# A nanobody against a YchJ family protein

The starting design is a 120-residue nanobody that meets its target, a YchJ family protein from Actinomycetes, mainly through its CDR3 loop. All structures here are models, and every effect on binding is an estimate that no experiment has checked.

Target sequence: MAPTAERLMRSRFTAFARNDIDHLLRSWHPSTRPALLEPYAGLRWYRLDILRTERGGPFDRDGVVEFRAFHKGDRVGEQHEVSSFVREDGAWFYVAAF

Starting nanobody: EVQLVESGGGLVQPGGSLRLSCAASGFTISSYTMAWFRQAPGKEREFVAESEWGKETEYGASVVGRFTMSRDDSKNTVYLQMNSLRAEDTAVYYCAASFSEFGLRGLYYWGQGTLVTVSS

The two are predicted to dock like this:
């Protein structure tokens, strides 16, 4: 169980890199969890740079993580994201990207 | 209720052209990233084209200059114009939609696909 929003984001990045759909769905807040989810395996995620966080600590109720993620495969590129998280019943959940 | 329905596939000779359509329902394409992928027999699914609102369309290296993706927001439909077709373009072509709520790219809703066969 991730103690902070940043740690959850790092674990979700690893899940994207390994196509670990179960971890992605389990860590997704029910309000935003997609009903059908199928990965495209032609992207290889290899680097995550956390740029900043807002709240997201062990006793916070919500958090924001801004990051840059890098992939290769049939396309080489990066994705800059600001993602929101909430903590419910002692666990952090991913809500949405902005 | 997200649905993507591809059409327009078929048999075509090398050098020929086809236009694929993807009709979307359950969401409005104008606010979403729409993409085309293809999967040849025995191969992994391959990126073909991606159109994100406000950005230039991105193409896979194997199709750039020959394929053109377009959108018709009034019909909630995306198209793939395929010109100068080659045998290696033979594949099932998939329409895909990516929502910003998914976070990192690589997660899509997928259509069922339409078969394109390029053969003499």
């Amino acid at each position: 169980m991730a103690p902070t929003a940043e740690r959850l984001m790092r674990s979700r990045f690893t899940a994207f890199a390994r196509n670990d759909i179960d971890h992605l769905l389990r860590s997704w807040h029910p309000s935003t969890r997609p009903a059908l989810l199928e990965p495209y395996a032609g992207l290889r995620w290899y680097r995550l740079d956390i740029l900043r966080t807002e709240r997201g600590g062990p006793f916070d109720r919500d958090g924001v993580v801004e990051f840059r993620a890098f992939h290769k495969g049939d396309r080489v590129g990066e994705q800059h994201e600001v993602s929101s998280f909430v903590r419910e019943d002692g666990a952090w959940f991913y809500v949405a990207a902005f | 209720e997200v649905q993507l329905v591809e059409s327009g596939g078929g048999l075509v000779q090398p050098g020929g052209s086809l236009r694929l359509s993807c009709a979307a329902s359950g969401f409005t394409i104008s606010s979403y990233t729409m993409a085309w992928f293809r999967q040849a027999p025995g191969k992994e699914r391959e990126f073909v084209a991606e159109s994100e609102w406000g950005k230039e369309t991105e193409y896979g290296a194997s199709v750039v200059g020959r394929f053109t993706m377009s959108r018709d927001d009034s019909k909630n439909t995306v198209y793939l114009q395929m010109n100068s077709l080659r045998a290696e373009d033979t594949a099932v072509y998939y329409c895909a939609a990516s929502f910003s709520e998914f976070g990192l790219r690589g997660l899509y809703y997928w259509g069922q696909g339409t078969l394109v066969t390029v053969s003499s």

Residues are numbered sequentially along each chain, without an antibody numbering scheme. The binder's F102, L104 and L107 rest on largely aromatic target surfaces, while its G106 and Y108 pair backbone to backbone with target Y40 and E38. Framework residues F37, R45 and W110 gather around target Y40, and in CDR2, E50 and E58 form salt bridges with target R75. Each step changes the running best, initially this design, and is judged against it.

## CDR2 and CDR3

Step 1. What happens when the binder takes E58Y, F102I and L107F together?

Prediction: The combination is computed to be strongly unfavorable. No reliable pose emerges, so only the old contacts offer clues. E58Y removes a charged partner of target R75, F102I takes an aromatic ring away from target W28 and P34, and L107F adds bulk by target F16 and L37. Any of these could be responsible.

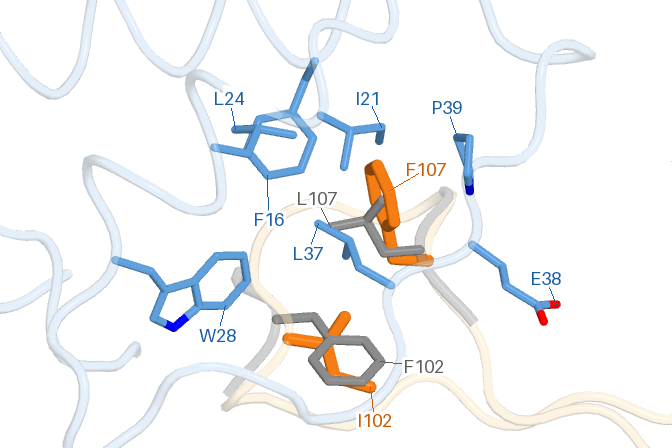
Binder changes L107F and F102I near target F16, W28 and L37, with old side chains gray, new ones orange and target residues blue. The close-ups each come from a single predicted structure, whose polar contacts are dashed; the description keeps to bonds found in a majority of the models.

Step 2. How does L107H do alone?

Prediction: It is predicted to be severely damaging, leaving the binder's placement uncertain. Leucine lies against target F16, W28, L37 and P39. That nonpolar patch probably offers little to histidine's ring nitrogens, and the shape of leucine may matter too.

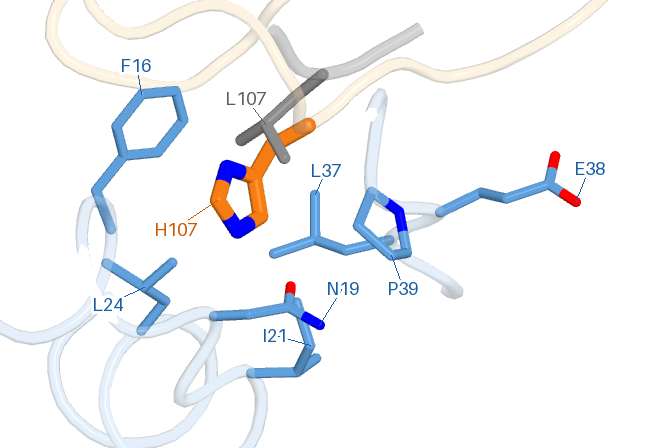
Binder change L107H near target F16, L24, L37 and P39.

Step 3. What comes of E50H, G103S and Y108S?

Prediction: The set is expected to hurt badly, and no convincing complex forms. Histidine cannot reproduce E50's salt bridge to target R75, and serine is too short to cover target Y40 as Y108 does. G103, whose backbone hydrogen-bonds to target Q79 and Y94, also gains a side chain. The effects cannot be separated here.

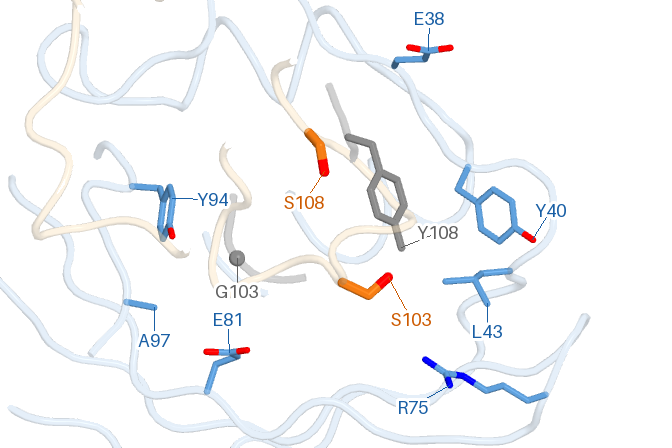
Binder changes Y108S and G103S with target Y40, E81 and Y94.

Step 4. And E50Y with R105K and Y108N?

Prediction: These are computed to be highly unfavorable, with no dependable pose. R105 lies along target L43 and W45 and hydrogen-bonds to target H71. Lysine keeps the charge but lacks arginine's flat end group. The binder also gives up an acid facing target R75 and a ring on target Y40.

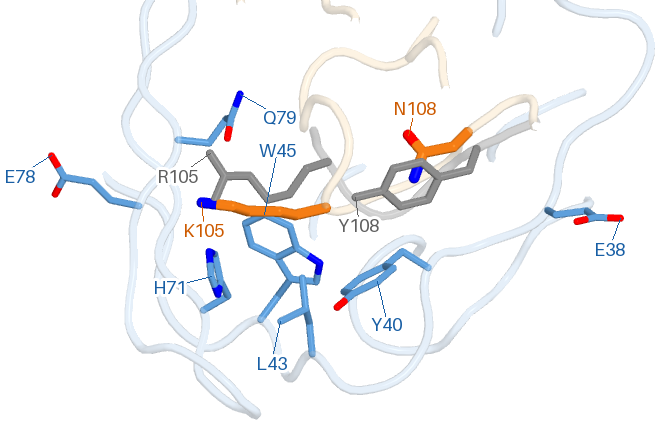
Binder changes R105K and Y108N with target Y40, W45 and H71.

## CDR3 beside the target's W28, Y40 and Y94

Step 5. What is the effect of F102M, G106D and Y108I?

Prediction: The trio is predicted to be very damaging, and the pose is unresolved. G106 brings the loop's backbone against that of target Y40, where an aspartate may not fit. The other changes remove aromatic rings from target W28 and Y40, so the cause remains open.

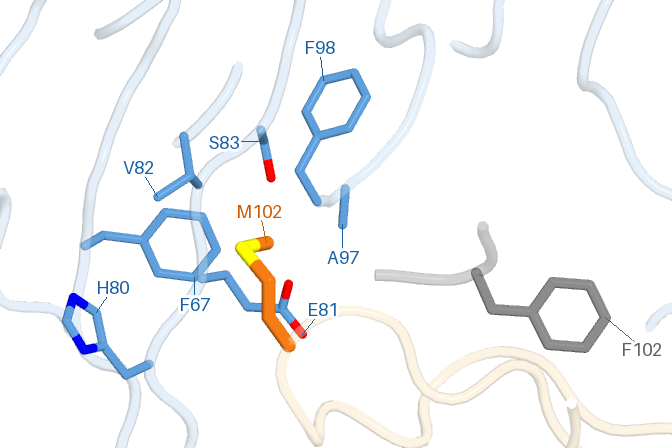
Binder change F102M, laid onto the earlier design's pose, with target F67, E81 and A97.

Step 6. How do E58H, F102Y and Y108N fare?

Prediction: They are expected to hurt greatly, again without a credible placement. F102Y only adds a hydroxyl to the ring on target W28 and P34. Its companions remove an acid from target R75 and a ring from target Y40, so this says little about tyrosine at 102.

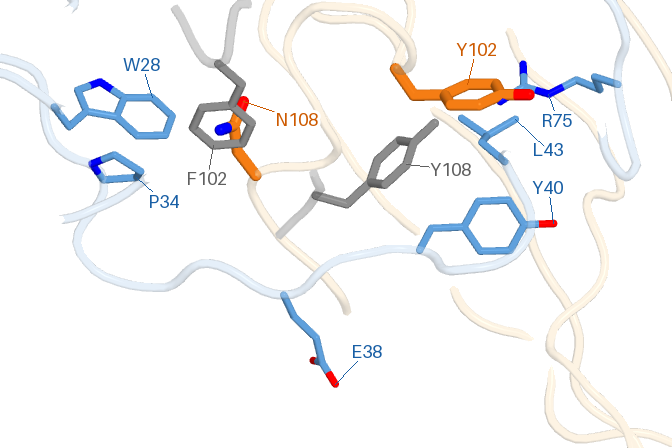
Binder changes F102Y and Y108N, laid onto the earlier design's pose, with target W28, P34 and Y40.

Step 7. What does G103S do by itself?

Prediction: It is computed to be favorable and joins the running best. Serine keeps the backbone hydrogen bond to target Q79 and loses the one to target Y94, but now touches target F16 and Y94 and hydrogen-bonds to target E81. A small polar side chain seems to suit this gap, which suggests that step 3 suffered from its other changes.

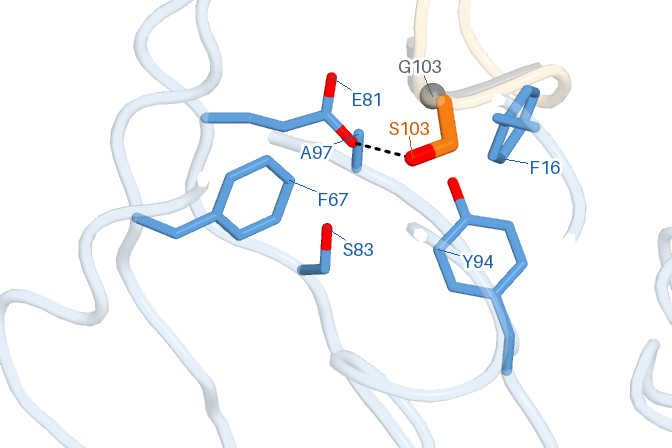
Binder change G103S among target F16, E81 and Y94.

Step 8. What follows from E101Y and Y108K?

Prediction: The pair is predicted to be heavily damaging and yields no trustworthy pose. E101 reaches target Y94 through its backbone, which tyrosine could in principle do too. In the running best, Y108 covers target Y40 and also hydrogen-bonds to target R75. Lysine would lose the ring and might repel that arginine.

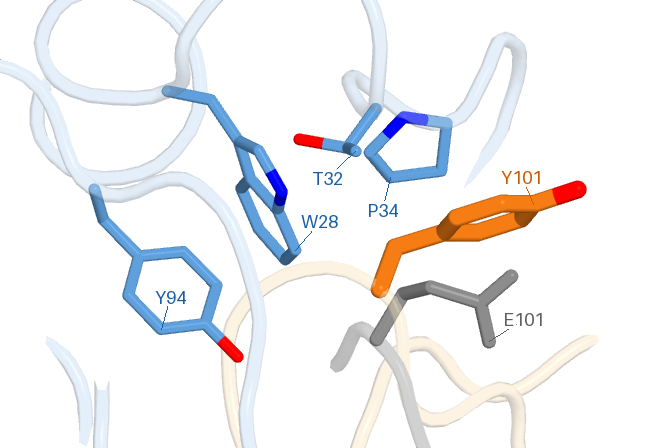
Binder change E101Y, laid onto the earlier design's pose, near target W28, T32 and Y94.

Step 9. What about the larger ring of F102W?

Prediction: It is expected to hurt, and F102 stays. Tryptophan touches target W28, P34 and L37 just as phenylalanine does, and the binder's E101 even gains a backbone hydrogen bond with target A97. The contacts do not explain the decline.

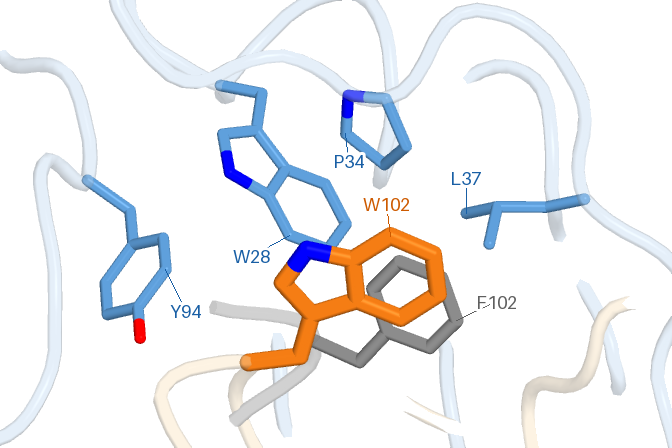
Binder change F102W beside target W28, P34 and L37.

## The middle of CDR3 and its flanks

Step 10. What do L104N and Y109G bring?

Prediction: Together they are computed to be markedly unfavorable, with the pose in doubt. L104 fills a pocket formed by target F13, F16, W45, F67 and A69, probably a poor home for a polar amide. Y109G also removes a side chain that rests on target L36 and hydrogen-bonds to the backbone of target A35.

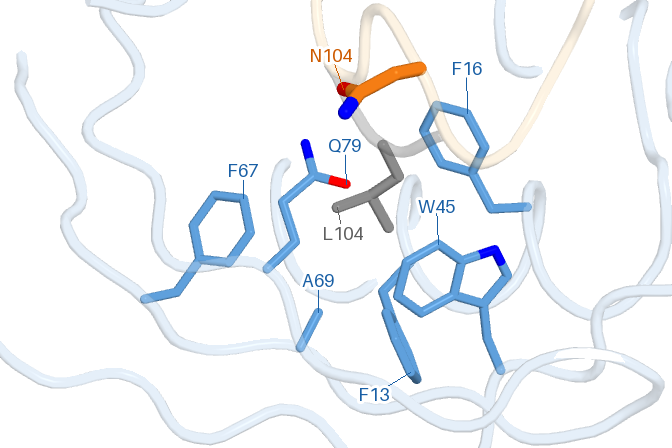
Binder change L104N, laid onto the earlier design's pose, among target F13, F16, W45 and F67.

Step 11. How does the binder take S100V, L104Y and G106Y?

Prediction: This set is predicted to be deeply damaging, and the binder finds no clear seat. S100 only grazes target Y94 and A97. Likelier causes are the tyrosines, which could overfill the pocket around L104 or crowd the backbone pairing with target Y40.

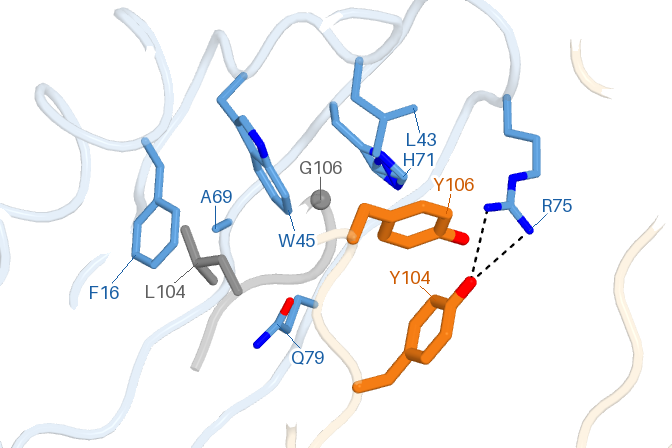
Binder changes G106Y and L104Y with target F16, W45 and H71.

Step 12. What results from S100P and E101G?

Prediction: The pair is predicted to be advantageous, and both changes are carried forward. P100 just brushes target A97, and G101 keeps the backbone hydrogen bond to target Y94, so the glutamate side chain appears dispensable. No new contact accounts for the gain. Proline's rigidity and glycine's freedom may shape the loop better, though neither is tried alone.

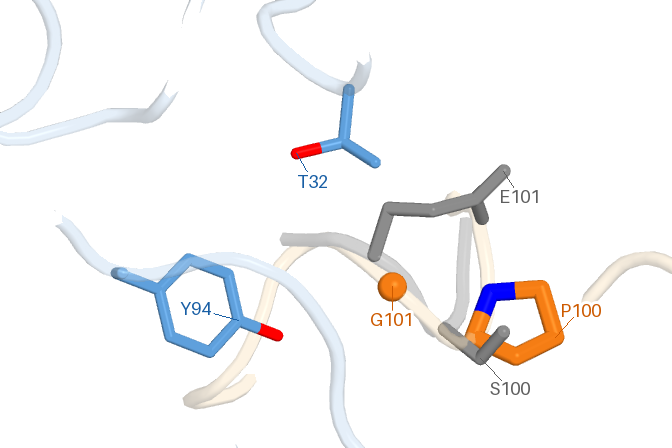
Binder changes E101G and S100P near target T32 and Y94.

Step 13. Where do S103K and Y108R lead?

Prediction: They are expected to hurt severely, leaving no reliable pose. Lysine could in principle pair with target E81, but may be too long for the space serine occupies by target F16 and Y94. Arginine at 108 meanwhile replaces the ring on target Y40.

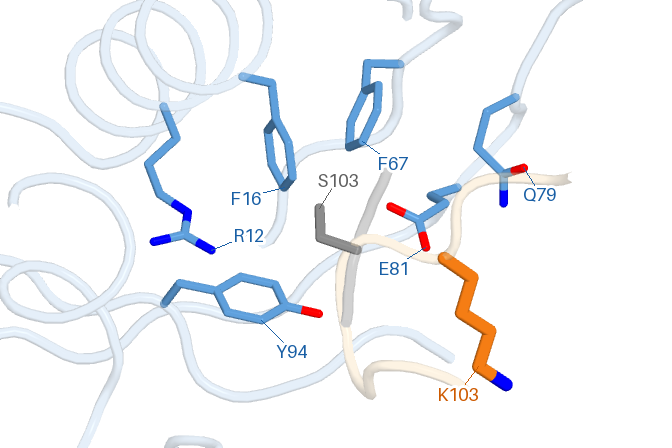
Binder change S103K with target R12, F16, E81 and Y94.

Step 14. What happens with R105G, G106N and Y108L?

Prediction: The outcome is computed to be strongly unfavorable, without a settled complex. Glycine at 105 removes the side chain that lies on target L43, W45 and Q79 and bonds to target H71. The other changes alter both residues that pair with the backbone of target E38 and Y40. Each could contribute.

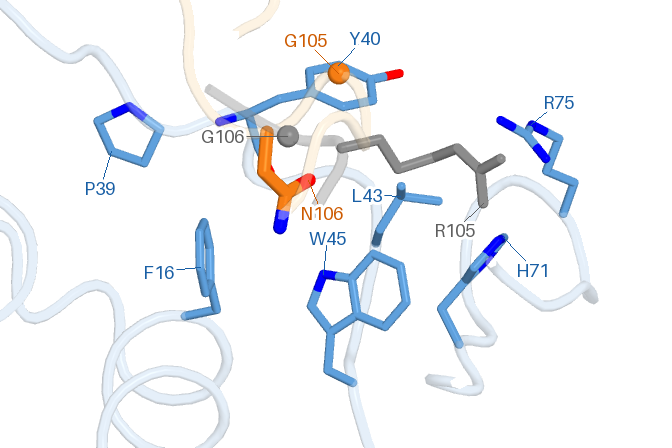
Binder changes R105G and G106N with target Y40, W45 and H71.

## The two ends of CDR3

Step 15. How do L107F and Y108E work together?

Prediction: They are predicted to be highly damaging, and the placement is uncertain. Phenylalanine may be too bulky for leucine's site by target F16 and W28. Glutamate at 108 gives up the ring on target Y40 and brings negative charge near target E38.

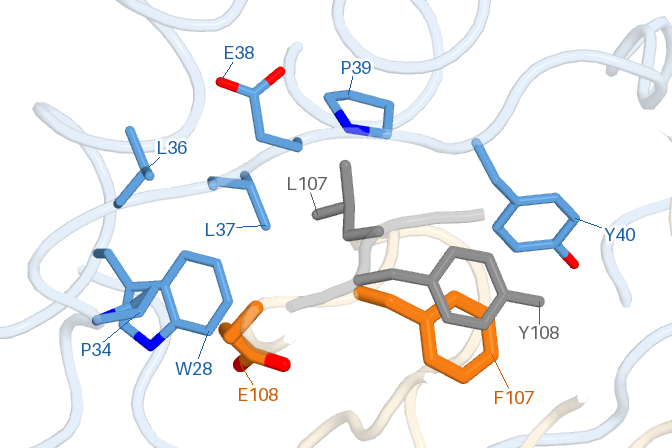
Binder changes L107F and Y108E with target W28, L37, E38 and Y40.

Step 16. What is the result of F99N, G101R and S103G?

Prediction: The combination is expected to help and becomes the running best. R101 keeps the backbone bond to target Y94, rests on target A96 and pairs with the backbone of target A97. G103 loses serine's bond to target E81 but regains its backbone bond to target Y94. Nearby, the binder's L104 now touches target Q79, while its R105 sits near the like charge of target R75. Position 99 makes no lasting contact either way. The added reach of R101 is a plausible source of the gain, but it is not isolated.

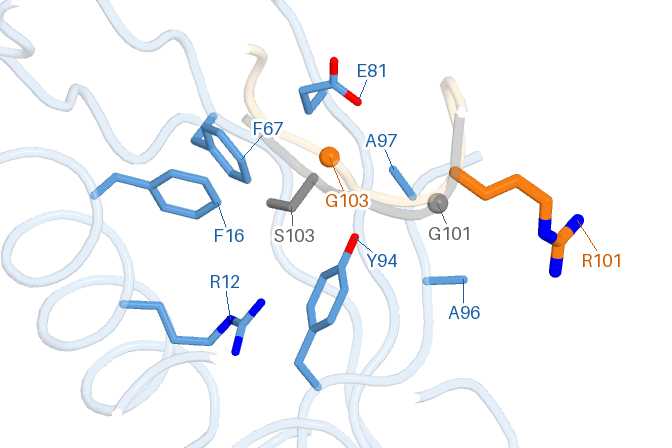
Binder changes S103G and G101R with target E81, Y94, A96 and A97.

Step 17. What do Y108F and Y109V do?

Prediction: The pair is computed to be very unfavorable, although a pose is still obtained. F108 preserves the backbone pairing with target E38 and the contact with target Y40. Y109 lies against target L37, whereas valine only skims target L36 and L37. That thinner contact may be the cause, but the missing hydroxyl at 108 could also matter.

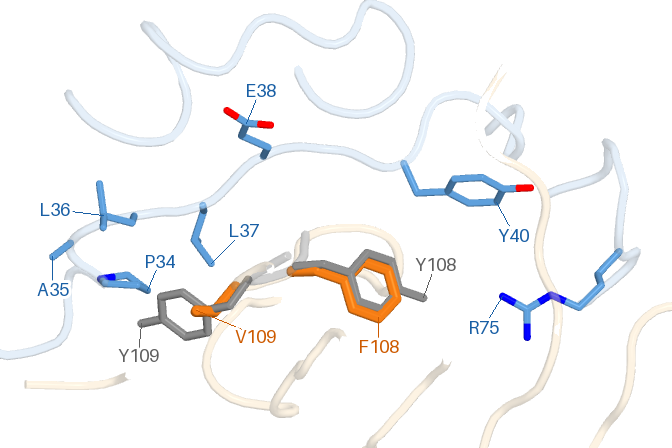
Binder changes Y108F and Y109V with target L36, L37, E38 and Y40.

## The interface as a whole

The best design is the one from step 16, which differs from the start by F99N, S100P and E101R. It is predicted to be far more favorable than the start, with moderate confidence in its modeled interface.

Final nanobody: EVQLVESGGGLVQPGGSLRLSCAASGFTISSYTMAWFRQAPGKEREFVAESEWGKETEYGASVVGRFTMSRDDSKNTVYLQMNSLRAEDTAVYYCAASNPRFGLRGLYYWGQGTLVTVSS

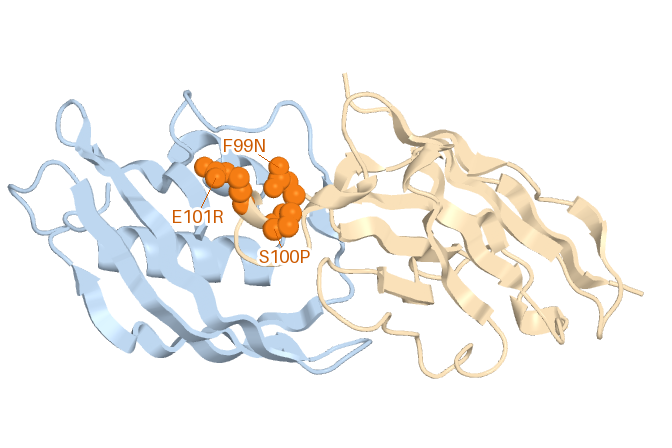
The final complex, with the target pale blue, the binder pale orange and side chains that differ from the start as orange spheres.

The predictions favor keeping the binder's hydrophobic core of contacts: L104 in the aromatic pocket, L107 against target F16, W28 and L37, and F102 on target W28 and P34. They also favor R105 along target W45 and H71, glycine at 106 and tyrosines at 108 and 109, with the framework around target Y40 and acidic E50 and E58 facing target R75. Most of these preferences rest on grouped changes, so their individual weight is uncertain.

Position 103 suits a small residue, either glycine or serine. The room for predicted gains lies at the start of CDR3, where the best design has N99, P100 and an R101 that reaches target A96 and A97. The clearest things to avoid are histidine at 107 and tryptophan at 102, each computed to be unfavorable alone. Crowding positions 104 and 106 or replacing Y108 also looks risky.